# Antibody replacements at a helix and strand surface of a GIY-YIG protein

A loop proline, just ahead of a hydrophobic strand, marked the site on the target, a bacterial GIY-YIG domain-containing protein.

Target sequence: MFFTYILKSVKDNKLYIGYTSDLRKRLKEHNSGLVKSTRPRKPLILVYYEAYASKQDAVKREHNLKLQAKALSQLKNRIKSSLEA

Starting antibody Fv: VH: QVQLVQSGAEVKKPGASVKVSCKASGYTSKYHSMNWMRQAPGQGLEWMGWIGFLNGPRTYADKFQGRVTFTLDTSISTAYMELSRLRSDDTAVYYCARNKGFSPFGFLAYWGQGTLVTVSS VL: DVVMTQSPLSLPVTLGQPASISCRSSQSLENDYGLDALHWYLQKPGQSPQLLIYLGSYRGSGVPDRFSGSGSGTDFTLKISRVEAEDVGVYYCMQSVQERPTFGQGTKLEIK

Structure prediction before any mutation:
């Protein structure tokens, strides 16, 4: 399975959108400071993920969530409780 | 801002029960959980358990299993802790506390003012 | 249950001097997120506990920067760079690495 995932920074309350084949390992990498873009934003919590059988579908979803404001806005409306500060 | 307001002090006899309330006010989210702690006079903090929101699971510390019950009234944003078959060593200040928003990390950002329960013969 | 041991249990300090409190756990507090699930609280005289530090080193909202947390795994330290009169009270560490949190015994900080 391949994962499109969303993290929330406890520090800045802003989101991070990513793709991985190993979600547990990737979460530890983010919070261990091994990911440059999120290192200054620790700690990060997992607020959402989607699982795909196809790598291409997970990558496409990550791309759409990063670049299409409507796609991200609609997802935010579905997970308001998980985004609660 | 979230505020947790607990019910007033109580004096009970051994064998009785006590029910402490904890009302959340300020930001009105219906998605919250509640932890319960107690502190005997001159002693440290002791976790009693927690209750989740909405059909929520409950976990009781082993020491209190069978004597404590947590309930929730979401219509008035109030959690309750009921401790039965009281003993003199149940004399303590009882606290409710919760996480800041949704957080899987378990730290307790908001605390009630505490409720003194005195159990004396 | 995870046993939390604080040292010292009583800490007299001169105003303006640094203070250091140790917390040791019976097992690693690193959680599945790669974070240490260790938190520090201050209970001022006559008050409820208040959050100081969460996840080992992150300051709670409104907590002055003279408070800092460090450590990992089983050994953690709370430091106060310059003790002020308002810092008097009992300091507790708490683990939440498992569903059932546990507290240290407390460290009473007093001005001598």
């Amino acid at each position: 399975m391949f994962f499109t995932y969303i993290l929330k920074s406890v520090k800045d309350n802003k989101l991070y959108i990513g793709y991985t084949s190993d979600l547990r390992k990737r979460l530890k990498e983010h919070n261990s400071g091994l990911v440059k873009s999120t290192r200054p934003r620790k700690p990060l919590i997992l607020v959402y993920y989607e699982a795909y059988a196809s790598k291409q579908d997970a990558v496409k979803r990550e791309h759409n969530l990063k670049l299409q404001a409507k796609a991200l806005s609609q997802l935010k409306n579905r997970i308001k409780s998980s985004l609660e500060a | 801002q979230v505020q947790l307001v607990q019910s007033g002090a109580e004096v009970k006899k051994p064998g009785a029960s006590v029910k402490v309330s904890c009302k959340a006010s300020g930001y009105t989210s219906k998605y919250h959980s509640m932890n319960w702690m107690r502190q005997a006079p001159g002693q440290g903090l002791e976790w009693m358990g927690w209750i989740g929101f909405l059909n929520g699971p409950r976990t009781y510390a082993d020491k209190f299993q069978g004597r404590v019950t947590f309930t929730l009234d979401t219509s008035i944003s109030t959690a309750y802790m009921e401790l039965s078959r009281l003993r003199s060593d149940d004399t303590a200040v009882y606290y409710c506390a919760r996480n800041k928003g949704f957080s899987p990390f378990g730290f307790l950002a908001y605390w009630g003012q505490g409720t003194l329960v005195t159990v004396s013969s | 249950d995870v046993v939390m041991t604080q040292s010292p249990l009583s800490l007299p300090v001169t105003l303006g001097q640094p203070a250091s409190i140790s917390c040791r756990s019976s097992q690693s507090l690193e959680n599945d997120y790669g974070l240490d699930a260790l938190h520090w609280y201050l209970q001022k005289p006559g008050q409820s506990p208040q959050l100081l530090i969460y996840l080992g080193s992150y300051r709670g909202s409104g907590v002055p920067d003279r408070f800092s947390g460090s450590g990992s795994g089983t050994d953690f330290t709370l430091k106060i760079s310059r003790v002020e009169a308002e810092d008097v009270g009992v300091y507790y560490c708490m683990q939440s690495v498992q569903e059932r949190p546990t507290f240290g015994q407390g460290t009473k900080l007093e001005i001598k």

Every structure and outcome here came from prediction, and no affinity was measured. Numbering is sequential along each chain. Binder residues carry VH or VL, and all others belong to the target.

Initially, VL L35, VL Y54, VL L55 and VL Y58 surrounded that proline, P43. VH F105 lay against I45, and VH S29 hydrogen-bonded to E84. Each trial modified the baseline, the best design so far.

## Trial 1

Replacing Y with V at VH position 31 and L with S at VL position 35 made the design rank far worse. The tyrosine had rested on S81, and the leucine on N31 and P43. Smaller side chains may have surrendered that packing, but the variant could not be placed reliably on the target.

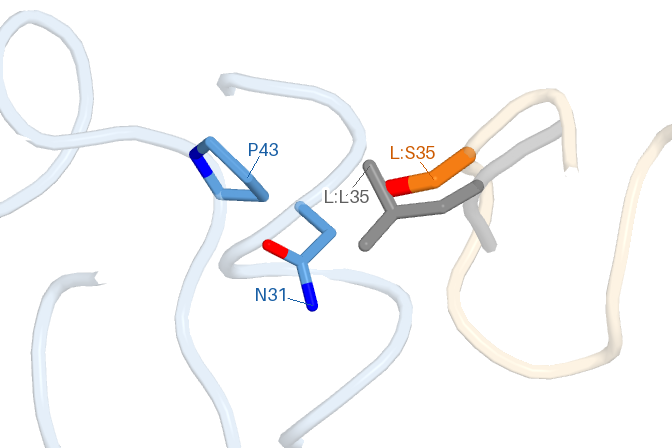
L to S at VL position 35 beside target N31 and P43, with the old side chain gray, the new orange and target residues blue. Each close-up shows one of several predicted models, with close polar atoms joined by dashes; the text counts only contacts that most of the models share.

## Trial 2

With F to Y at VH position 102, L to Y at VL position 35 and Y to W at VL position 58, the modelled interface deteriorated sharply. VH F102 had grazed I45, S81, S82 and E84, while both VL residues had touched P43. Added bulk could have crowded the proline, though no dependable pose emerged to show it.

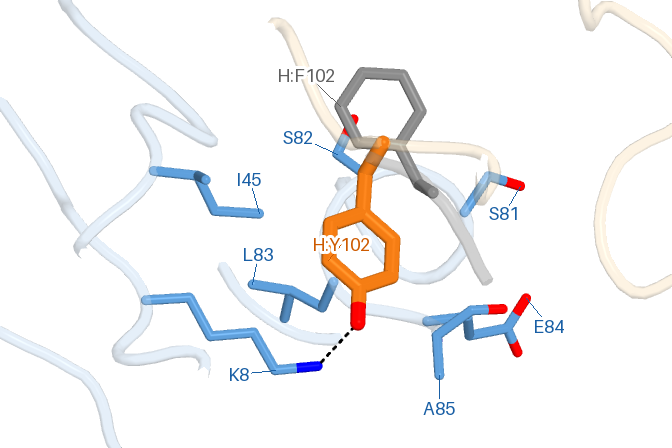
F to Y at VH position 102, near target I45, S81, S82 and E84.

## Trial 3

S to F at VH position 29, Y to W at VL position 33 and Y to L at VL position 54 left the ranking about level. VL W33 exchanged a backbone hydrogen bond to N31 for packing against L23, R24, L27 and L46. VH H32 took over hydrogen bonding to E84 from VH position 29, but VL positions 35 and 54 lost P43. Gains and losses possibly cancelled, and the starting design remained the baseline.

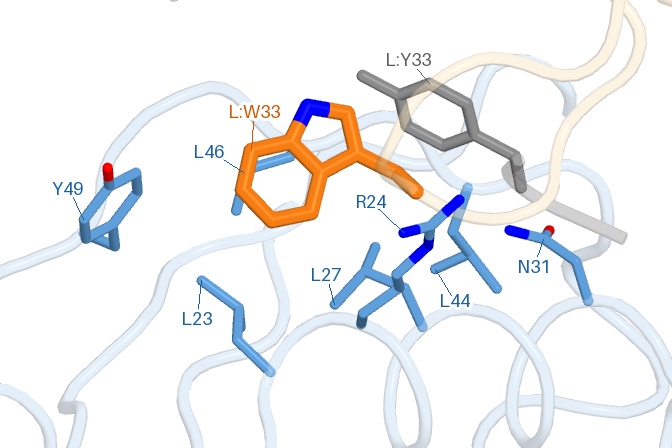
Y to W at VL position 33, with target L23, R24, L27, N31 and L46.

## Trial 4

Predicted binding hardly changed after F to L at VH position 105 and S to T at VL position 96.Leucine covered I45 as phenylalanine had, suggesting that this contact needed no aromatic ring. VL position 96 made no steady contact in either form. Neither replacement was kept.

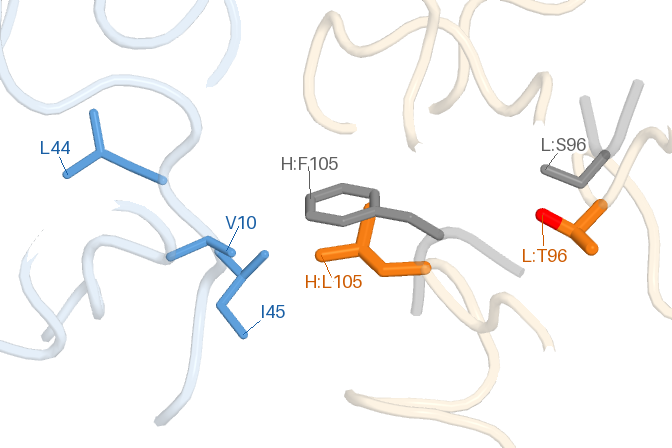
F to L at VH position 105 and S to T at VL position 96, with target V10, L44 and I45.

## Trial 5

L to Y at VH position 54, D to F at VL position 32 and Y to H at VL position 33 made the modelled interaction much stronger. In CDR-L1, the aspartate had only brushed K28, whereas phenylalanine packed against R24. VL H33 kept the backbone hydrogen bond to N31, settled against I45 and L46, and hydrogen-bonded to the L46 backbone. Elsewhere, VH H32 bonded to the A85 backbone.

VH position 54 had no steady contact before or after, so the VL pair seemed the likelier cause. All three replacements entered the baseline.

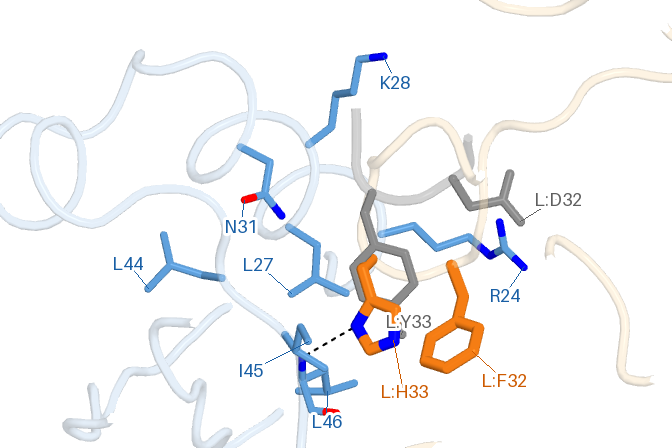
D to F at VL position 32 and Y to H at VL position 33, with target R24, N31, I45 and L46.

## Trial 6

After E to R at VL position 30 and F to M at VL position 32, the design was predicted to bind far more weakly. The glutamate had formed a salt bridge with K28, which a positive arginine could not reproduce. Methionine gave up the R24 packing and only skimmed L27 and L46. The bond from VH H32 to A85 also disappeared.

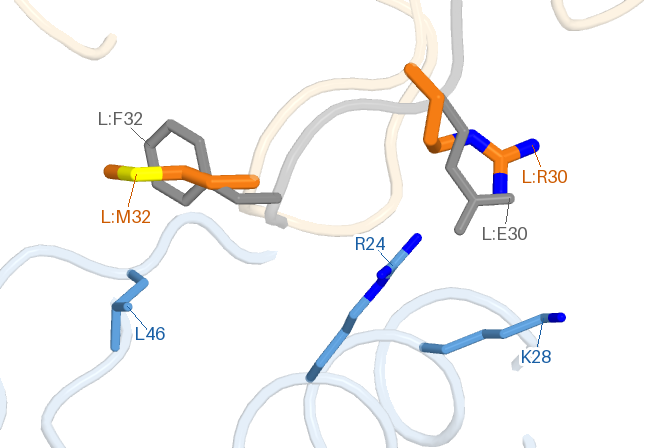
E to R at VL position 30 and F to M at VL position 32, with target R24, K28 and L46.

## Trial 7

Y to W at VH position 27 and G to W at VL position 34 produced no clear change in rank. The VH position stayed out of steady contact. Where glycine had grazed K28 and N31, VL W34 lay against R24, L27 and K28 and hydrogen-bonded to the R24 backbone. Other contacts formed with V10, R24 and P43, but the VL E30 salt bridge and the VH H32 bond to A85 were lost, perhaps offsetting the gains. The baseline stood.

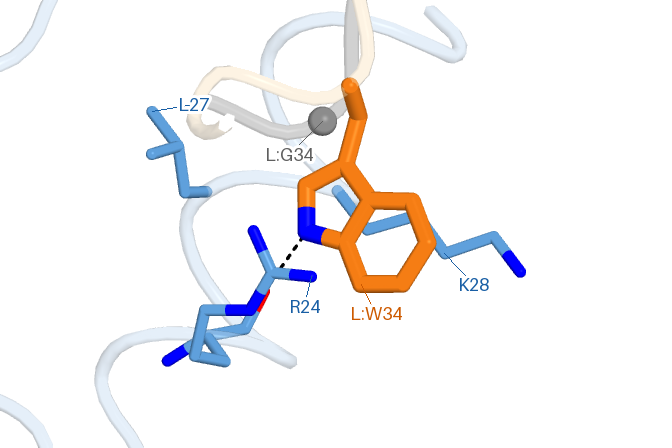
G to W at VL position 34, beside target R24, L27 and K28.

## Trial 8

With K to R at VH position 100 and H to N at VL position 33, the modelled interface improved. In CDR-H3, lysine had lacked a steady partner, while arginine hydrogen-bonded to the V10 backbone. Nearby, VH F102 gained a backbone-to-backbone bond with E84. The smaller VL N33 stopped packing against L46 but retained the I45 contact and the bonds to N31 and the L46 backbone. The added hydrogen bonds plausibly helped, although neither replacement was tested alone. Both were carried forward.

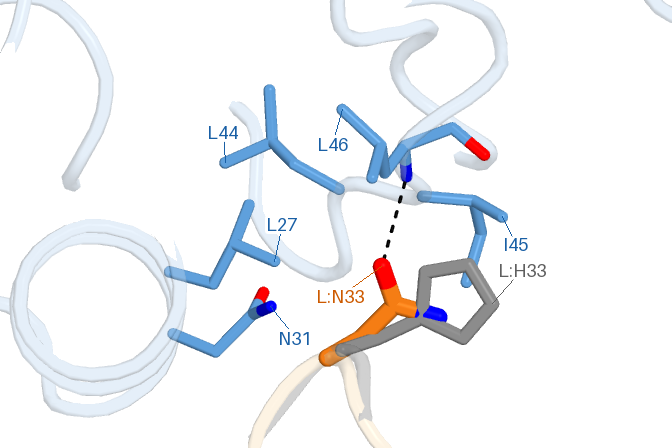
H to N at VL position 33, with target N31, I45 and L46.

## Trial 9

In VL, N to M at position 33, L to H at position 35 and Y to V at position 58 ranked far worse. No trustworthy pose was found. Methionine could not donate asparagine's side-chain hydrogen bond to L46, and the other replacements may have disturbed packing around N31, K42 and P43.

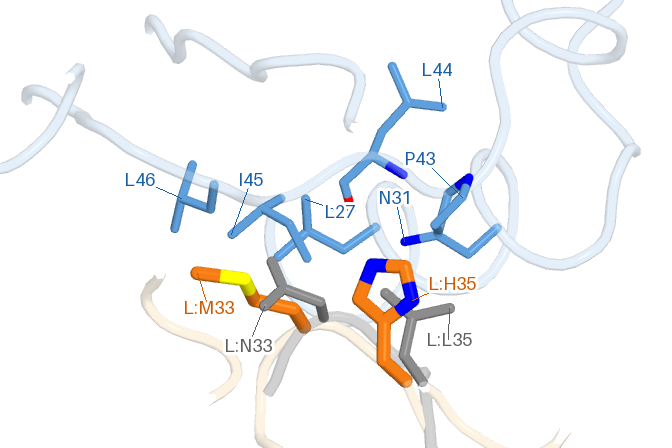
N to M at VL position 33 and L to H at VL position 35, laid onto the earlier design's pose near target N31, P43 and L46.

## Trial 10

G to L at VH position 52 and F to L at VH position 53 left the modelled interaction about as strong. Neither CDR-H2 position held a steady target contact before or after. The backbone bond between VH F102 and E84 vanished without evident cost, and the baseline was retained.

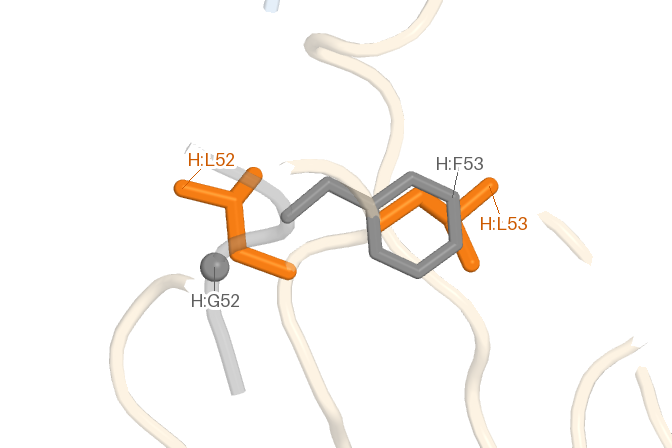
G to L at VH position 52 and F to L at VH position 53, with no target residue close enough to draw.

## Trial 11

Pairing F to L at VH position 53 with A to D at VH position 109 gave a similar rank to the baseline. Neither position engaged the target, but other contacts shifted. VH H32 bonded to the E84 backbone, VH R100 bonded to N13, and VH F102 traded its E84 bond for packing against S82. The pair was not adopted.

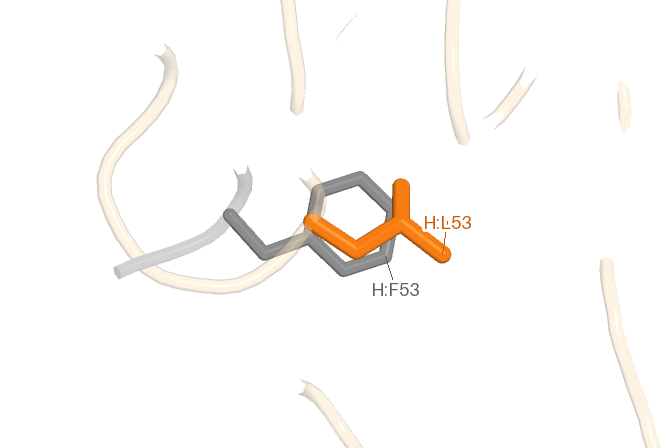
F to L at VH position 53, with no target residue near enough to show.

## Trial 12

A variant with E to Y at VL position 30, F to D at VL position 32 and Y to W at VL position 58 was expected to be a much weaker binder. In this baseline, VL F32 covered L23, R24, L27 and L46. Aspartate formed a salt bridge with R24 but abandoned the leucines, probably a poor exchange. The K28 salt bridge and the VH F102 bond to E84 also went, while VL W58 preserved packing against K42 and P43.

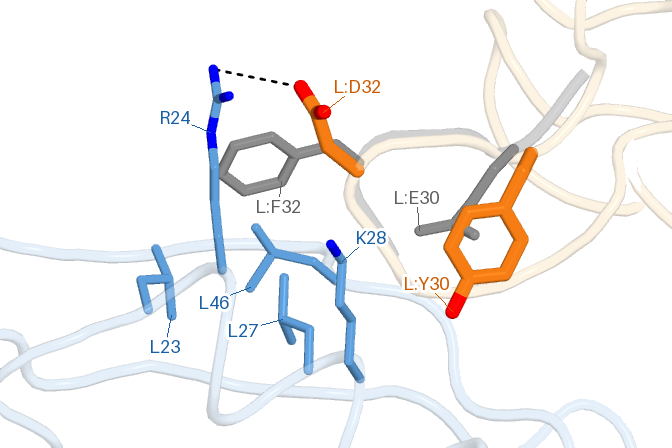
E to Y at VL position 30 and F to D at VL position 32, with target L23, R24, L27, K28 and L46.

## Trial 13

In VL, N to Q at position 31, F to Y at position 32 and Y to F at position 58 greatly weakened the modelled interaction. VL Q31 lost a glancing touch on R24, and VL F58 still met K42 and P43. VL Y32 kept only R24, perhaps because its hydroxyl suited the leucine patch poorly. Neighbouring VL N33 lost its I45 packing and L46 bond, and VH F102 lost its E84 bond.

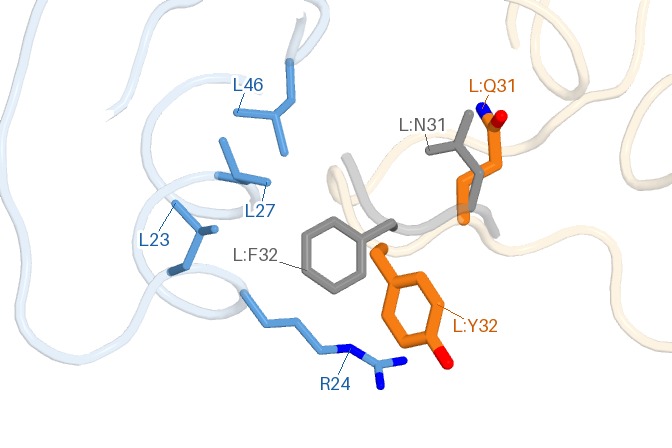
N to Q at VL position 31 and F to Y at VL position 32, with target L23, R24, L27 and L46.

## Trial 14

Following R to V at VH position 100, N to F at VL position 33 and Y to M at VL position 54, the modelled interface deteriorated badly. Valine touched A85 instead of bonding to V10, and the VH F102 bond to E84 disappeared. VL M54 still met V10. VL F33 packed against L46 but lost the hydrogen bond to it and the I45 contact. VL F32 slipped off L23 and L46, suggesting that the adjacent rings competed for space.

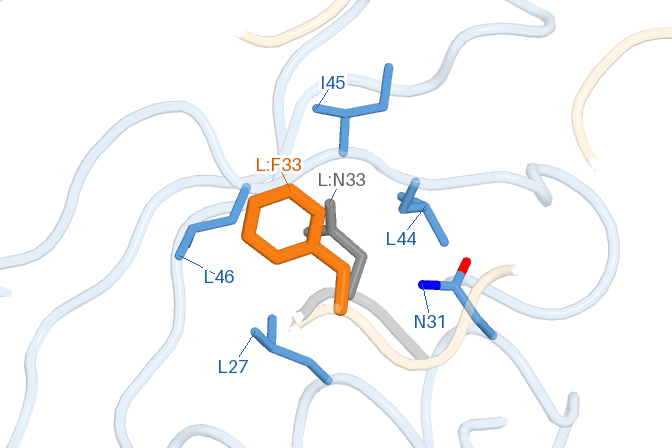
N to F at VL position 33, with target N31, I45 and L46.

## Trial 15

With H to Y at VH position 32 and F to D at VL position 32, the design ranked far worse. The VH position lost its light touch on E84. VH R100 gained a bond to N13, while VH F102 lost its bond to E84. Aspartate again exchanged leucine packing for an R24 salt bridge, supporting the inference that this patch favored nonpolar coverage over charge pairing.

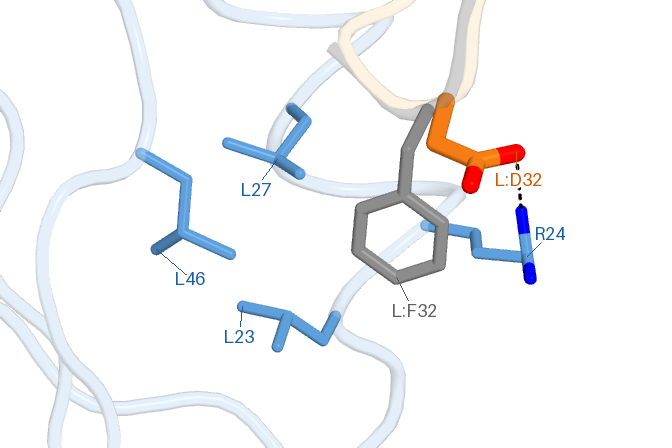
F to D at VL position 32, with target L23, R24, L27 and L46.

## The resulting design

The best design came from trial 8: VH: QVQLVQSGAEVKKPGASVKVSCKASGYTSKYHSMNWMRQAPGQGLEWMGWIGFYNGPRTYADKFQGRVTFTLDTSISTAYMELSRLRSDDTAVYYCARNRGFSPFGFLAYWGQGTLVTVSS VL: DVVMTQSPLSLPVTLGQPASISCRSSQSLENFNGLDALHWYLQKPGQSPQLLIYLGSYRGSGVPDRFSGSGSGTDFTLKISRVEAEDVGVYYCMQSVQERPTFGQGTKLEIK

It carried L to Y at VH position 54, K to R at VH position 100, D to F at VL position 32 and Y to N at VL position 33. It ranked far better than the start, and its predicted interface was moderately confident.

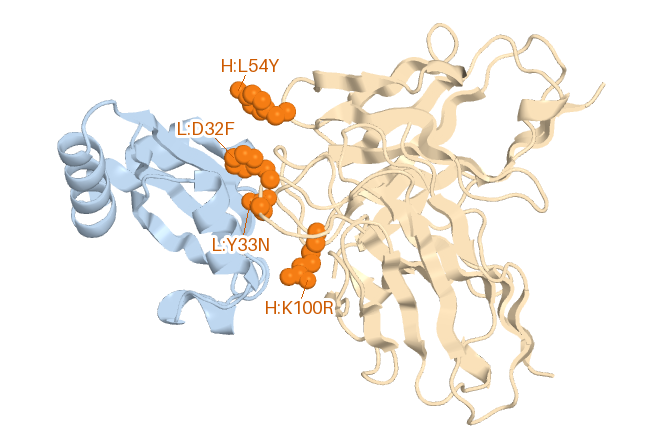
The whole final complex, with the target pale blue, the binder pale orange and side chains differing from the start as orange spheres.

## What the predictions favored

CDR-L1 carried much of the modelled interface. The predictions favored glutamate at VL position 30 opposite K28, phenylalanine at VL position 32 over the leucine patch, and a compact hydrogen-bonding residue, asparagine or histidine, at VL position 33 beside the L46 backbone. Around P43 they favored retaining VL L35, VL L55 and VL Y58. On the other chain, VH R100 reached the V10 backbone, aromatic VH Y31 and VH F102 packed near the target's C-terminus, and VH S29 bonded to E84.

Because replacements always came in groups, these preferences remained inferences. The predictions argued against losing the VL F32 ring or making that position polar, replacing VL N33 with methionine or phenylalanine, placing a positive charge opposite K28, and disturbing VL L35. Replacements confined to positions without steady target contacts brought no gain.